Biochemist: A glutamate on a strand of our target, the bacterial phosphocarrier protein HPr, is hydrogen-bonded by a nanobody's CDR2 loop.

The target: MSEPMVIRHCCKIVNNHGLHTRSAAAIVELAKRFQCSIVLSSDKGESDATDMLRLMLLEASIDKEICIEASGEGAKEAVIAMTELIETGFGE

The starting nanobody: QVQLQESGGGSVQAGGSLTLSCAASGYTSNIGVMGWFRQAPGKENEGVAAIGYTGRVTTYADSVKGRFTISRDNAKDTVYLRMNSLKPEDTAIYYCASQDKVVWDYDEYDYWGQGTQVTVSS

The two are predicted to dock like this:
Amino acid sequence: MSEPMVIRHCCKIVNNHGLHTRSAAAIVELAKRFQCSIVLSSDKGESDATDMLRLMLLEASIDKEICIEASGEGAKEAVIAMTELIETGFGE
Amino acid sequence: QVQLQESGGGSVQAGGSLTLSCAASGYTSNIGVMGWFRQAPGKENEGVAAIGYTGRVTTYADSVKGRFTISRDNAKDTVYLRMNSLKPEDTAIYYCASQDKVVWDYDEYDYWGQGTQVTVSS
Repeated sequence: MSEPMVIRHCCKIVNNHGLHTRSAAAIVELAKRFQCSIVLSSDKGESDATDMLRLMLLEASIDKEICIEASGEGAKEAVIAMTELIETGFGE
Repeated sequence: QVQLQESGGGSVQAGGSLTLSCAASGYTSNIGVMGWFRQAPGKENEGVAAIGYTGRVTTYADSVKGRFTISRDNAKDTVYLRMNSLKPEDTAIYYCASQDKVVWDYDEYDYWGQGTQVTVSS
């Protein structure tokens, strides 16, 4: 019996360019590896992790908080992976 | 600290509907994920539903899927559980719970309400 669970974690943007076309694409590609629902949010709004245009509308610049929420199979792993991507500056 | 208060419990016949509310007060900026739990007489506490801060990520126990809907209104710091097609098996004390945003421990709920009784008669 699985317990209903939502995994949430918040972290800060660390790269100078923040969340833009290239980093948003990295988020989308990572999200495709998981079967779970993943939503990212900032003080400007929220976006599904696979929605390239809405991700860029989060307007997350360096030092801004971005939060990740997920549920479903692999949600914990997805949040951990997404946090790592953000905290390493999207490889930049 | 965060305080949670449930309301909306009561008695209803099988097939009926109830909506539970859970109002948060205190340091509500610390509230992230919220959920509903229930405990029937002689049974262990079980998770019913959970909802993320944005309201867009939700999940349910298999026993309530399709019958119960969790939602939240962050302007009112309130989470709701709409319960339709109620069965006698849904009879329990229902508890609202929340996770602290600051704690990296997604398996634990830090704040709990006092509970509200739901009774479903056949």

Numbering runs sequentially along each chain, with no antibody scheme. What surrounds that glutamate?

Structural biologist: Every structure and binding effect here is computed, and none is measured. The glutamate is target E69, which hydrogen-bonds with the nanobody's Y53 and T54. Nearby, the nanobody's V57 rests on target V6, V39, E69, A70 and S71, while its A50 and T59 meet the target's N-terminal stretch. In CDR3, W104 lies against target H9 and Y106 against target I7.

Biochemist: The first trial swaps the nanobody's V57 for alanine. Is predicted binding after V57A up, down or flat?

Structural biologist: Down. Alanine still reaches target V6 but loses V39, E69, A70 and S71, so valine's branched side chain probably fills this patch better. The nanobody's R56 also ends up near the like-charged R54 of the target. The start remains the working design, the best so far.

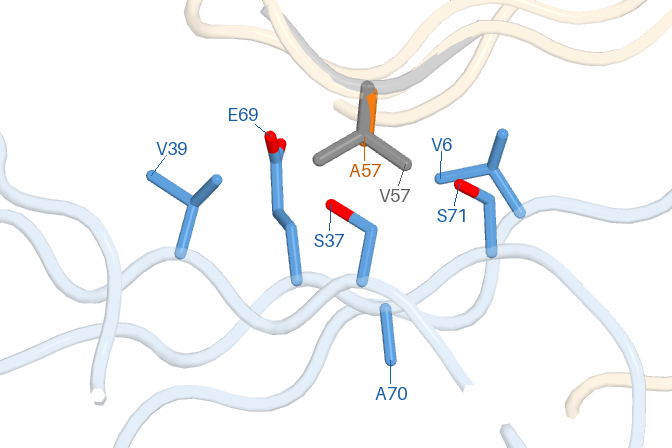
V57A beside target V6, V39, E69, A70 and S71, with the old side chain gray, the new one orange and target residues blue. Dashes in these pictures mark polar contacts in a single prediction; the discussion ignores those that don't recur across predictions.

Biochemist: Is the G32Y, V57M, Y106D variant predicted to bind worse than the working design?

Structural biologist: Yes, far worse, with no reliable binding pose. Methionine may fit valine's patch poorly, and aspartate is an unlikely partner for the hydrophobic target I7. Tyrosine also adds bulk where glycine grazed target R8. These effects cannot be separated.

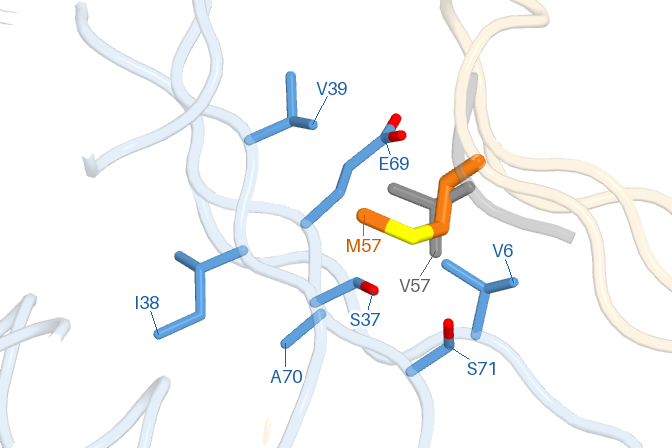
V57M near target V6, V39, E69 and S71.

Biochemist: Does N30D, T54F, Y106G make a stronger predicted binder?

Structural biologist: No, a far weaker one, and its placement is uncertain. The nanobody's N30 has no stable contact to lose. Phenylalanine, however, lacks threonine's hydroxyl for bonding to target E69, and glycine leaves no side chain to cover target I7. Either could matter.

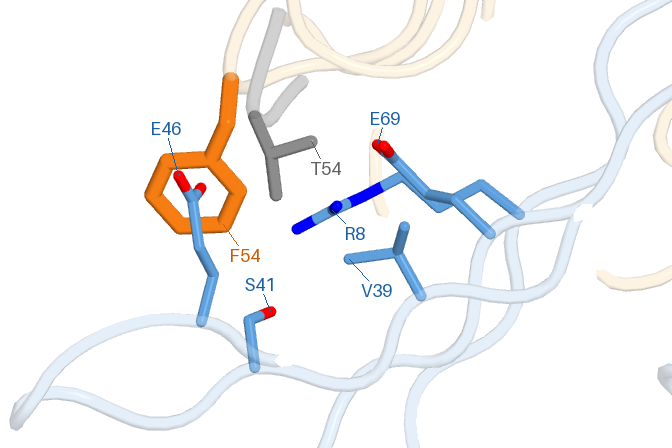
T54F near target S41, E46 and E69.

Biochemist: What is the expected affinity change for Y53R, T54S, Y106L?

Structural biologist: A decrease, although the contacts persist. Arginine lies against target R8, serine keeps the hydrogen bonds to target E69, and leucine meets target I7. The nanobody's R56 again approaches target R54, so repulsion may contribute, but the cause is unclear.

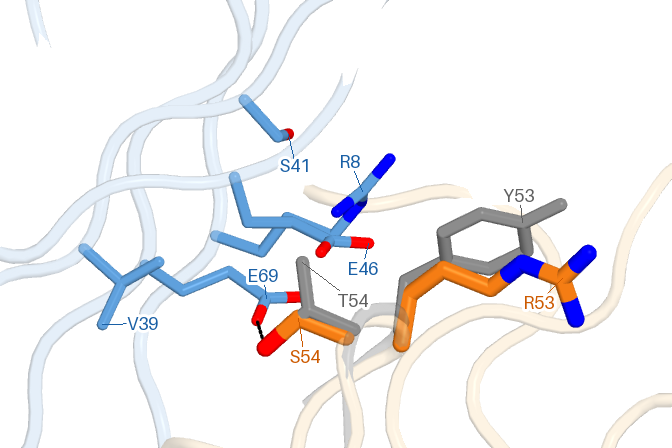
T54S and Y53R near target R8, E46 and E69.

Biochemist: Which way does predicted binding go after Y53N, T54Q, D107T?

Structural biologist: Sharply down, without a dependable pose. The nanobody's D107 only brushes target M5, so I suspect the CDR2 swaps. Asparagine offers target R8 less surface, and glutamine may be too long to reproduce threonine's bonding to target E69.

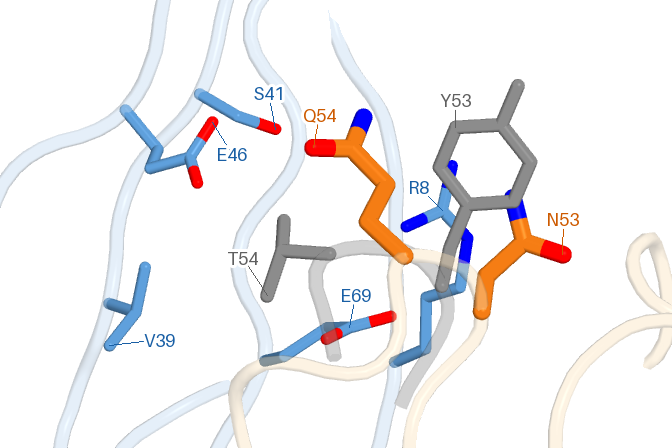
T54Q and Y53N near target R8, E46 and E69.

Biochemist: Is T54Y, V57Y, T59D expected to be worse at binding?

Structural biologist: Yes, much worse, and no convincing complex emerges. Large rings replace compact side chains beside target E69, which suggests crowding. Aspartate's own effect near target P4 and M5 cannot be read from this.

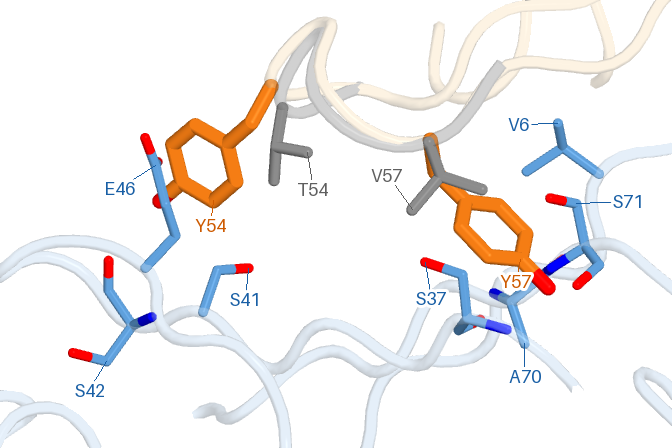
V57Y and T54Y laid onto the earlier design's pose, near target V6, S41, E46 and S71.

Biochemist: Is the A50V variant a stronger binder in the predictions?

Structural biologist: Yes, stronger. Alanine touches target M5, whereas valine lies against target P4 and V6. The nanobody's T59 also trades packing against target M5 for a hydrogen bond to its backbone. A little extra hydrophobic bulk seems to seat this stretch better here. A50V joins the working design.

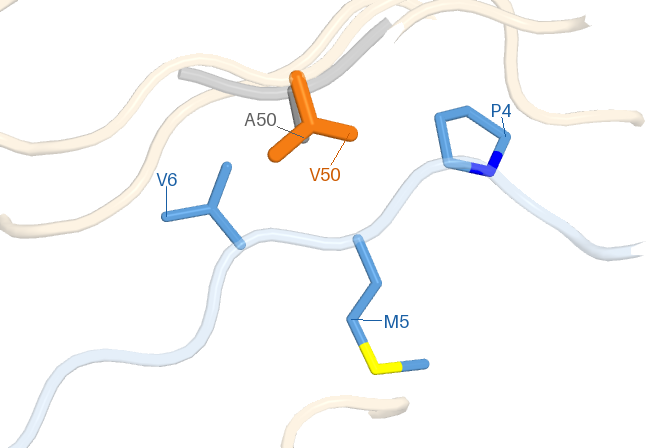
A50V beside target P4, M5 and V6.

Biochemist: What affinity change is expected from V50W, R56Y, W104Q?

Structural biologist: A large decrease, with no trustworthy pose. Tryptophan may overfill the space by target P4 and V6. The swaps also remove the arginine that pairs with target D48 in the working design, and the ring covering target H9, V79 and I80.

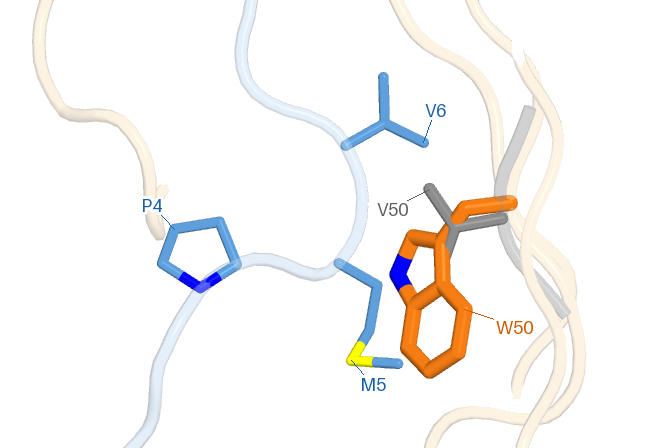
V50W beside target P4, M5 and V6.

Biochemist: With R56G, W104S, Y106V, does predicted binding rise, fall or hold?

Structural biologist: It falls. Glycine gives up target E46 and the D48 salt bridge, merely grazing V39. Serine makes no lasting contact, and valine keeps target I7 but loses M5. The nanobody's T59 also loses its hydrogen bond to target M5. The smaller side chains probably leave too much surface uncovered.

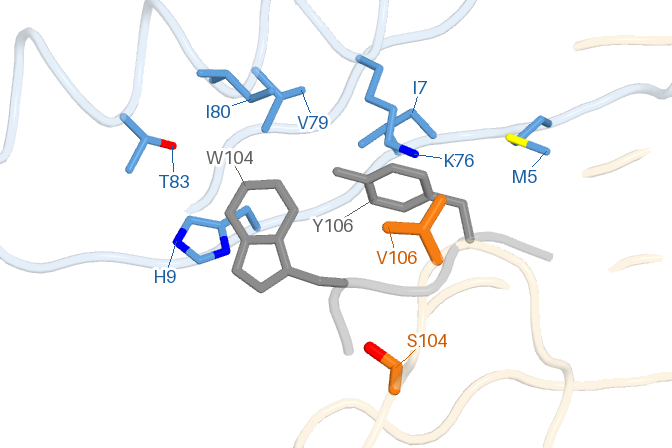
Y106V and W104S near target M5, I7, H9, V79 and I80.

Biochemist: Does T54Q, V57T, W104Q bind worse than the working design, as modelled?

Structural biologist: Yes, far worse, and the pose is unresolved. Threonine has valine's shape but brings a hydroxyl to the largely nonpolar patch around target V6 and V39. The glutamines replace partners of target E69 and H9, so no single swap can be blamed.

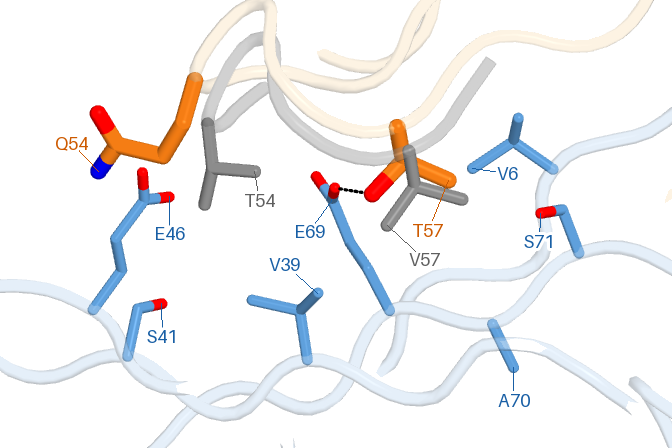
V57T and T54Q near target V6, V39, E46 and E69.

Biochemist: Is T54M, R56K, D107E predicted to be stronger?

Structural biologist: No, far weaker. Methionine loses the hydrogen bonds to target E69 and only skims S41, E46 and E69. Lysine keeps target E46 but not the D48 salt bridge, and glutamate finds no steady partner. The nanobody's T59 also loses its bond to target M5. Losing the E69 bonds is a plausible main cause.

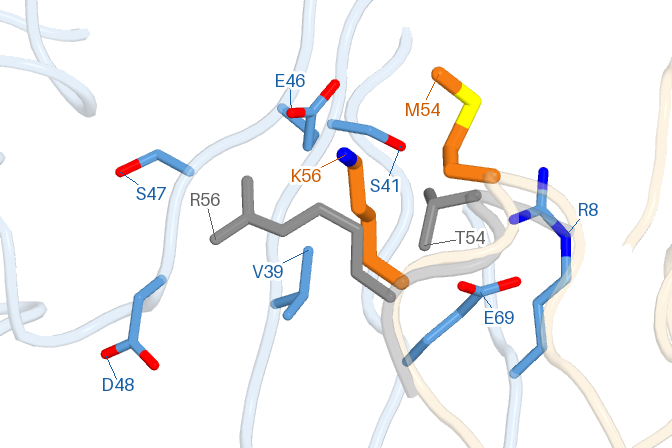
T54M and R56K near target S41, E46, D48 and E69.

Biochemist: How is affinity expected to change with G52A, Y53V, T58V?

Structural biologist: It drops greatly, which the contacts do little to explain. Alanine now presses on target E69, V53 keeps tyrosine's partners, and V58 makes a backbone hydrogen bond to target S71. The nanobody's V33 does lose target R8. Perhaps the loop needs glycine's small size or flexibility.

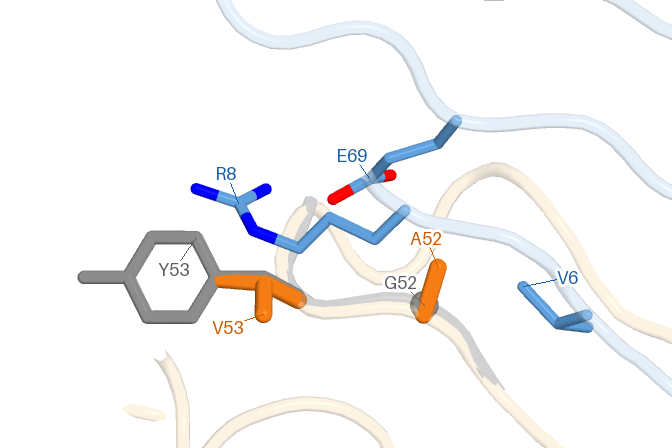
Y53V and G52A beside target V6, R8 and E69.

Biochemist: Up, down or flat for predicted binding after V50L, R56K, T59D?

Structural biologist: Up. Leucine spans target P4, M5 and V6. Aspartate lets go of target S71 but keeps P4 and the bond to M5's backbone, while lysine holds target E46 without the D48 salt bridge. The nanobody's T54 gains packing on target E69, and its T58 a backbone bond to target S71, though its V33 loses target R8. CDR2 may sit more snugly overall. All three swaps enter the working design, sharing the credit.

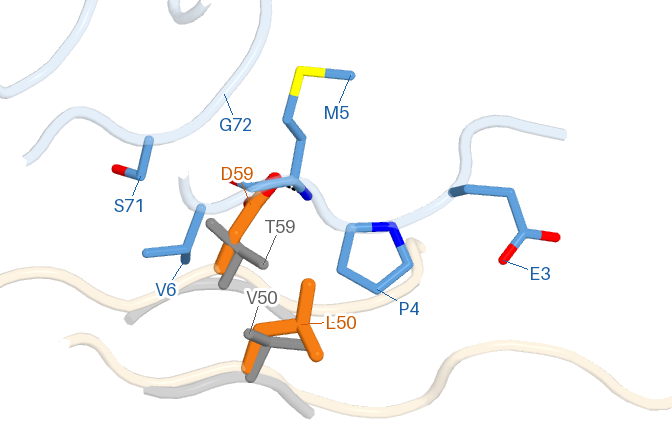
T59D and V50L beside target P4, M5, V6 and S71.

Biochemist: Is L50A, Y53R, V102N predicted to be the poorer binder?

Structural biologist: No, it is better. Alanine retains only target V6, arginine keeps tyrosine's contacts with target R8 and E69, and asparagine grazes target C10 instead of R8 and H9. The unchanged nanobody K101 now lies against target C10 and forms a salt bridge with target E65. That may outweigh the lost packing, though which swap brings it about is unknown. All three carry forward.

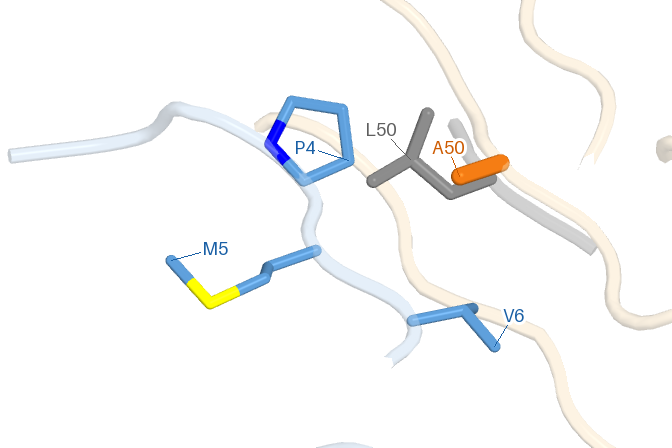
L50A beside target P4, M5 and V6.

Biochemist: Does G52N alone give stronger predicted binding?

Structural biologist: No, far weaker, with no credible pose, and this time the swap is isolated. Glycine sits just within reach of target V6 and E69. A side chain probably crowds them or distorts the loop, which would fit the G52A variant too.

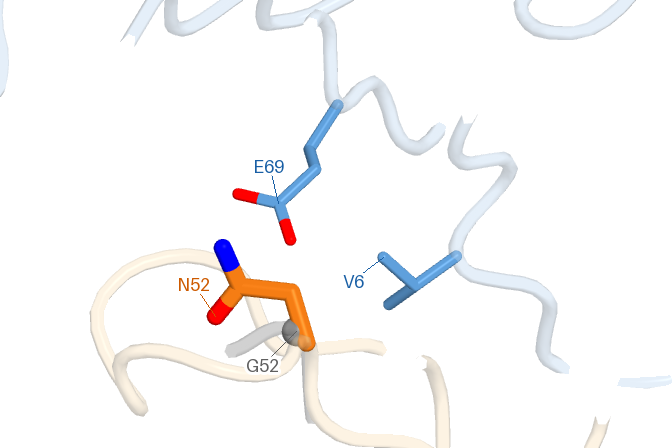
G52N beside target V6 and E69.

Biochemist: What is the expected change for G52K, T58Y, W104Q?

Structural biologist: A steep decrease, and the nanobody cannot be placed reliably. Losing the glycine might suffice, but the swaps also alter the residue bonded to target S71 and remove the ring against target H9.

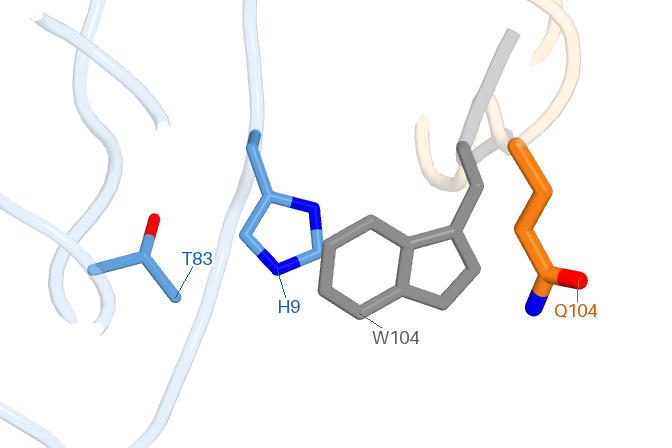
W104Q laid onto the earlier design's pose, near target H9 and T83.

Biochemist: Where does predicted binding move after V33W, Y106V, D107E?

Structural biologist: Far down, with no clear pose. Tryptophan may be too bulky where valine meets target V6, and V106 has less reach than the tyrosine now spanning target I7 and K76. The replaced aspartate has no stable contact.

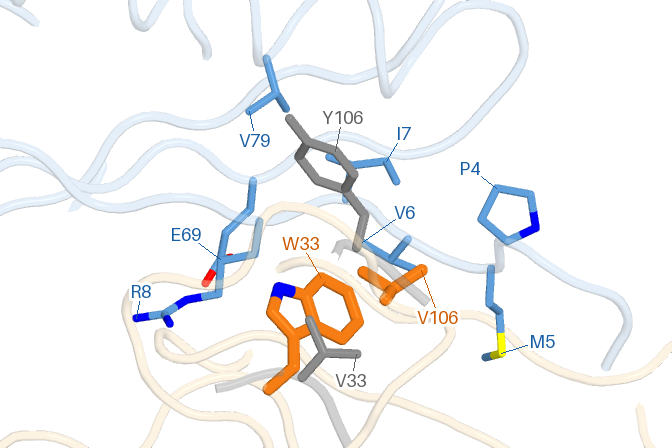
Y106V and V33W near target V6, I7 and R8.

Biochemist: Is T58I, D59Y, Y106P expected to bind worse?

Structural biologist: Yes, much worse. Isoleucine loses the backbone bond to target S71, and tyrosine lies against target M5 without bonding to it. Proline meets target P4 instead of I7 and K76. The nanobody's G47 also loses a backbone bond to target E3. Its F37 and A50 gain packing on target M5, apparently too little compensation.

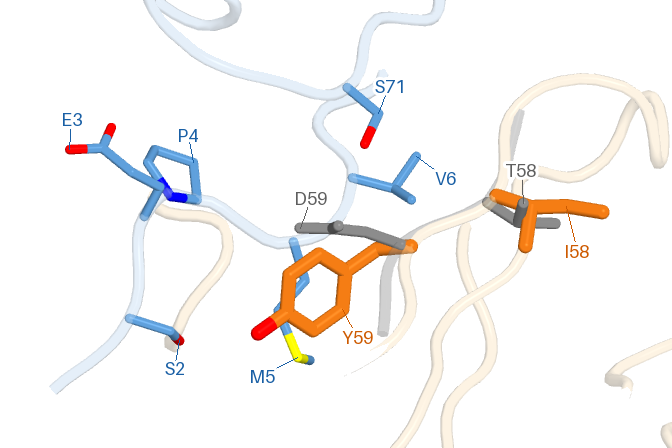
D59Y and T58I near target E3, P4, M5 and S71.

Biochemist: Is R53Y, K56R, D59T a stronger predicted binder?

Structural biologist: No, a far weaker one. These reversions keep the contacts with target R8, E69 and E46, but threonine packs against target M5 without aspartate's hydrogen bond. The nanobody's A50 also loses target V6, and its T54 stops packing on target E69. That suggests a looser CDR2, without singling out a swap.

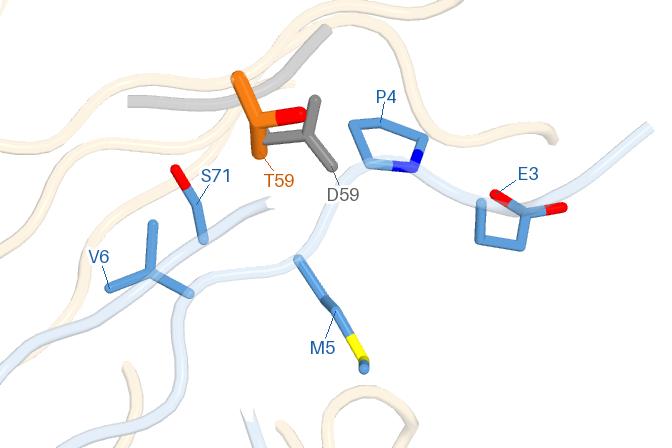
D59T beside target P4, M5 and S71.

Biochemist: Which design is best overall?

Structural biologist: The one carrying Y53R, R56K, T59D and V102N, with alanine restored at position 50. Its modelled interface is confident, and it is predicted to bind far better than the start.

Its sequence: QVQLQESGGGSVQAGGSLTLSCAASGYTSNIGVMGWFRQAPGKENEGVAAIGRTGKVTDYADSVKGRFTISRDNAKDTVYLRMNSLKPEDTAIYYCASQDKNVWDYDEYDYWGQGTQVTVSS

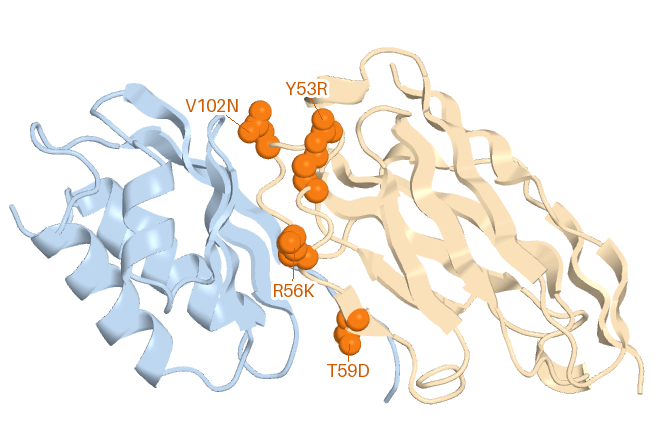
The whole final complex, with the target pale blue, the nanobody pale orange and side chains that differ from the start as orange spheres.

Biochemist: So what does this target want from a binder?

Structural biologist: The predictions favor a closely fitted CDR2: glycine at 52, a small hydroxyl-bearing threonine at 54 for target E69, and valine at 57 for the patch around target V6 and V39. They favor backbone hydrogen bonding to target M5 and S71, supplied here by the nanobody's D59 and T58. Its R53 and K56 work in that combination, against target R8 and E46, and position 50 accepts small to medium aliphatic side chains.

In CDR3, they favor aromatic W104 and Y106 against target H9 and I7, with K101 paired to target E65, though none is tested alone. Avoid a side chain at nanobody position 52, shrinking 57, and stripping those CDR3 rings. Bulky replacements at 33, 54 and 57, or tryptophan at 50, also look unfavorable, although that evidence comes from combined swaps.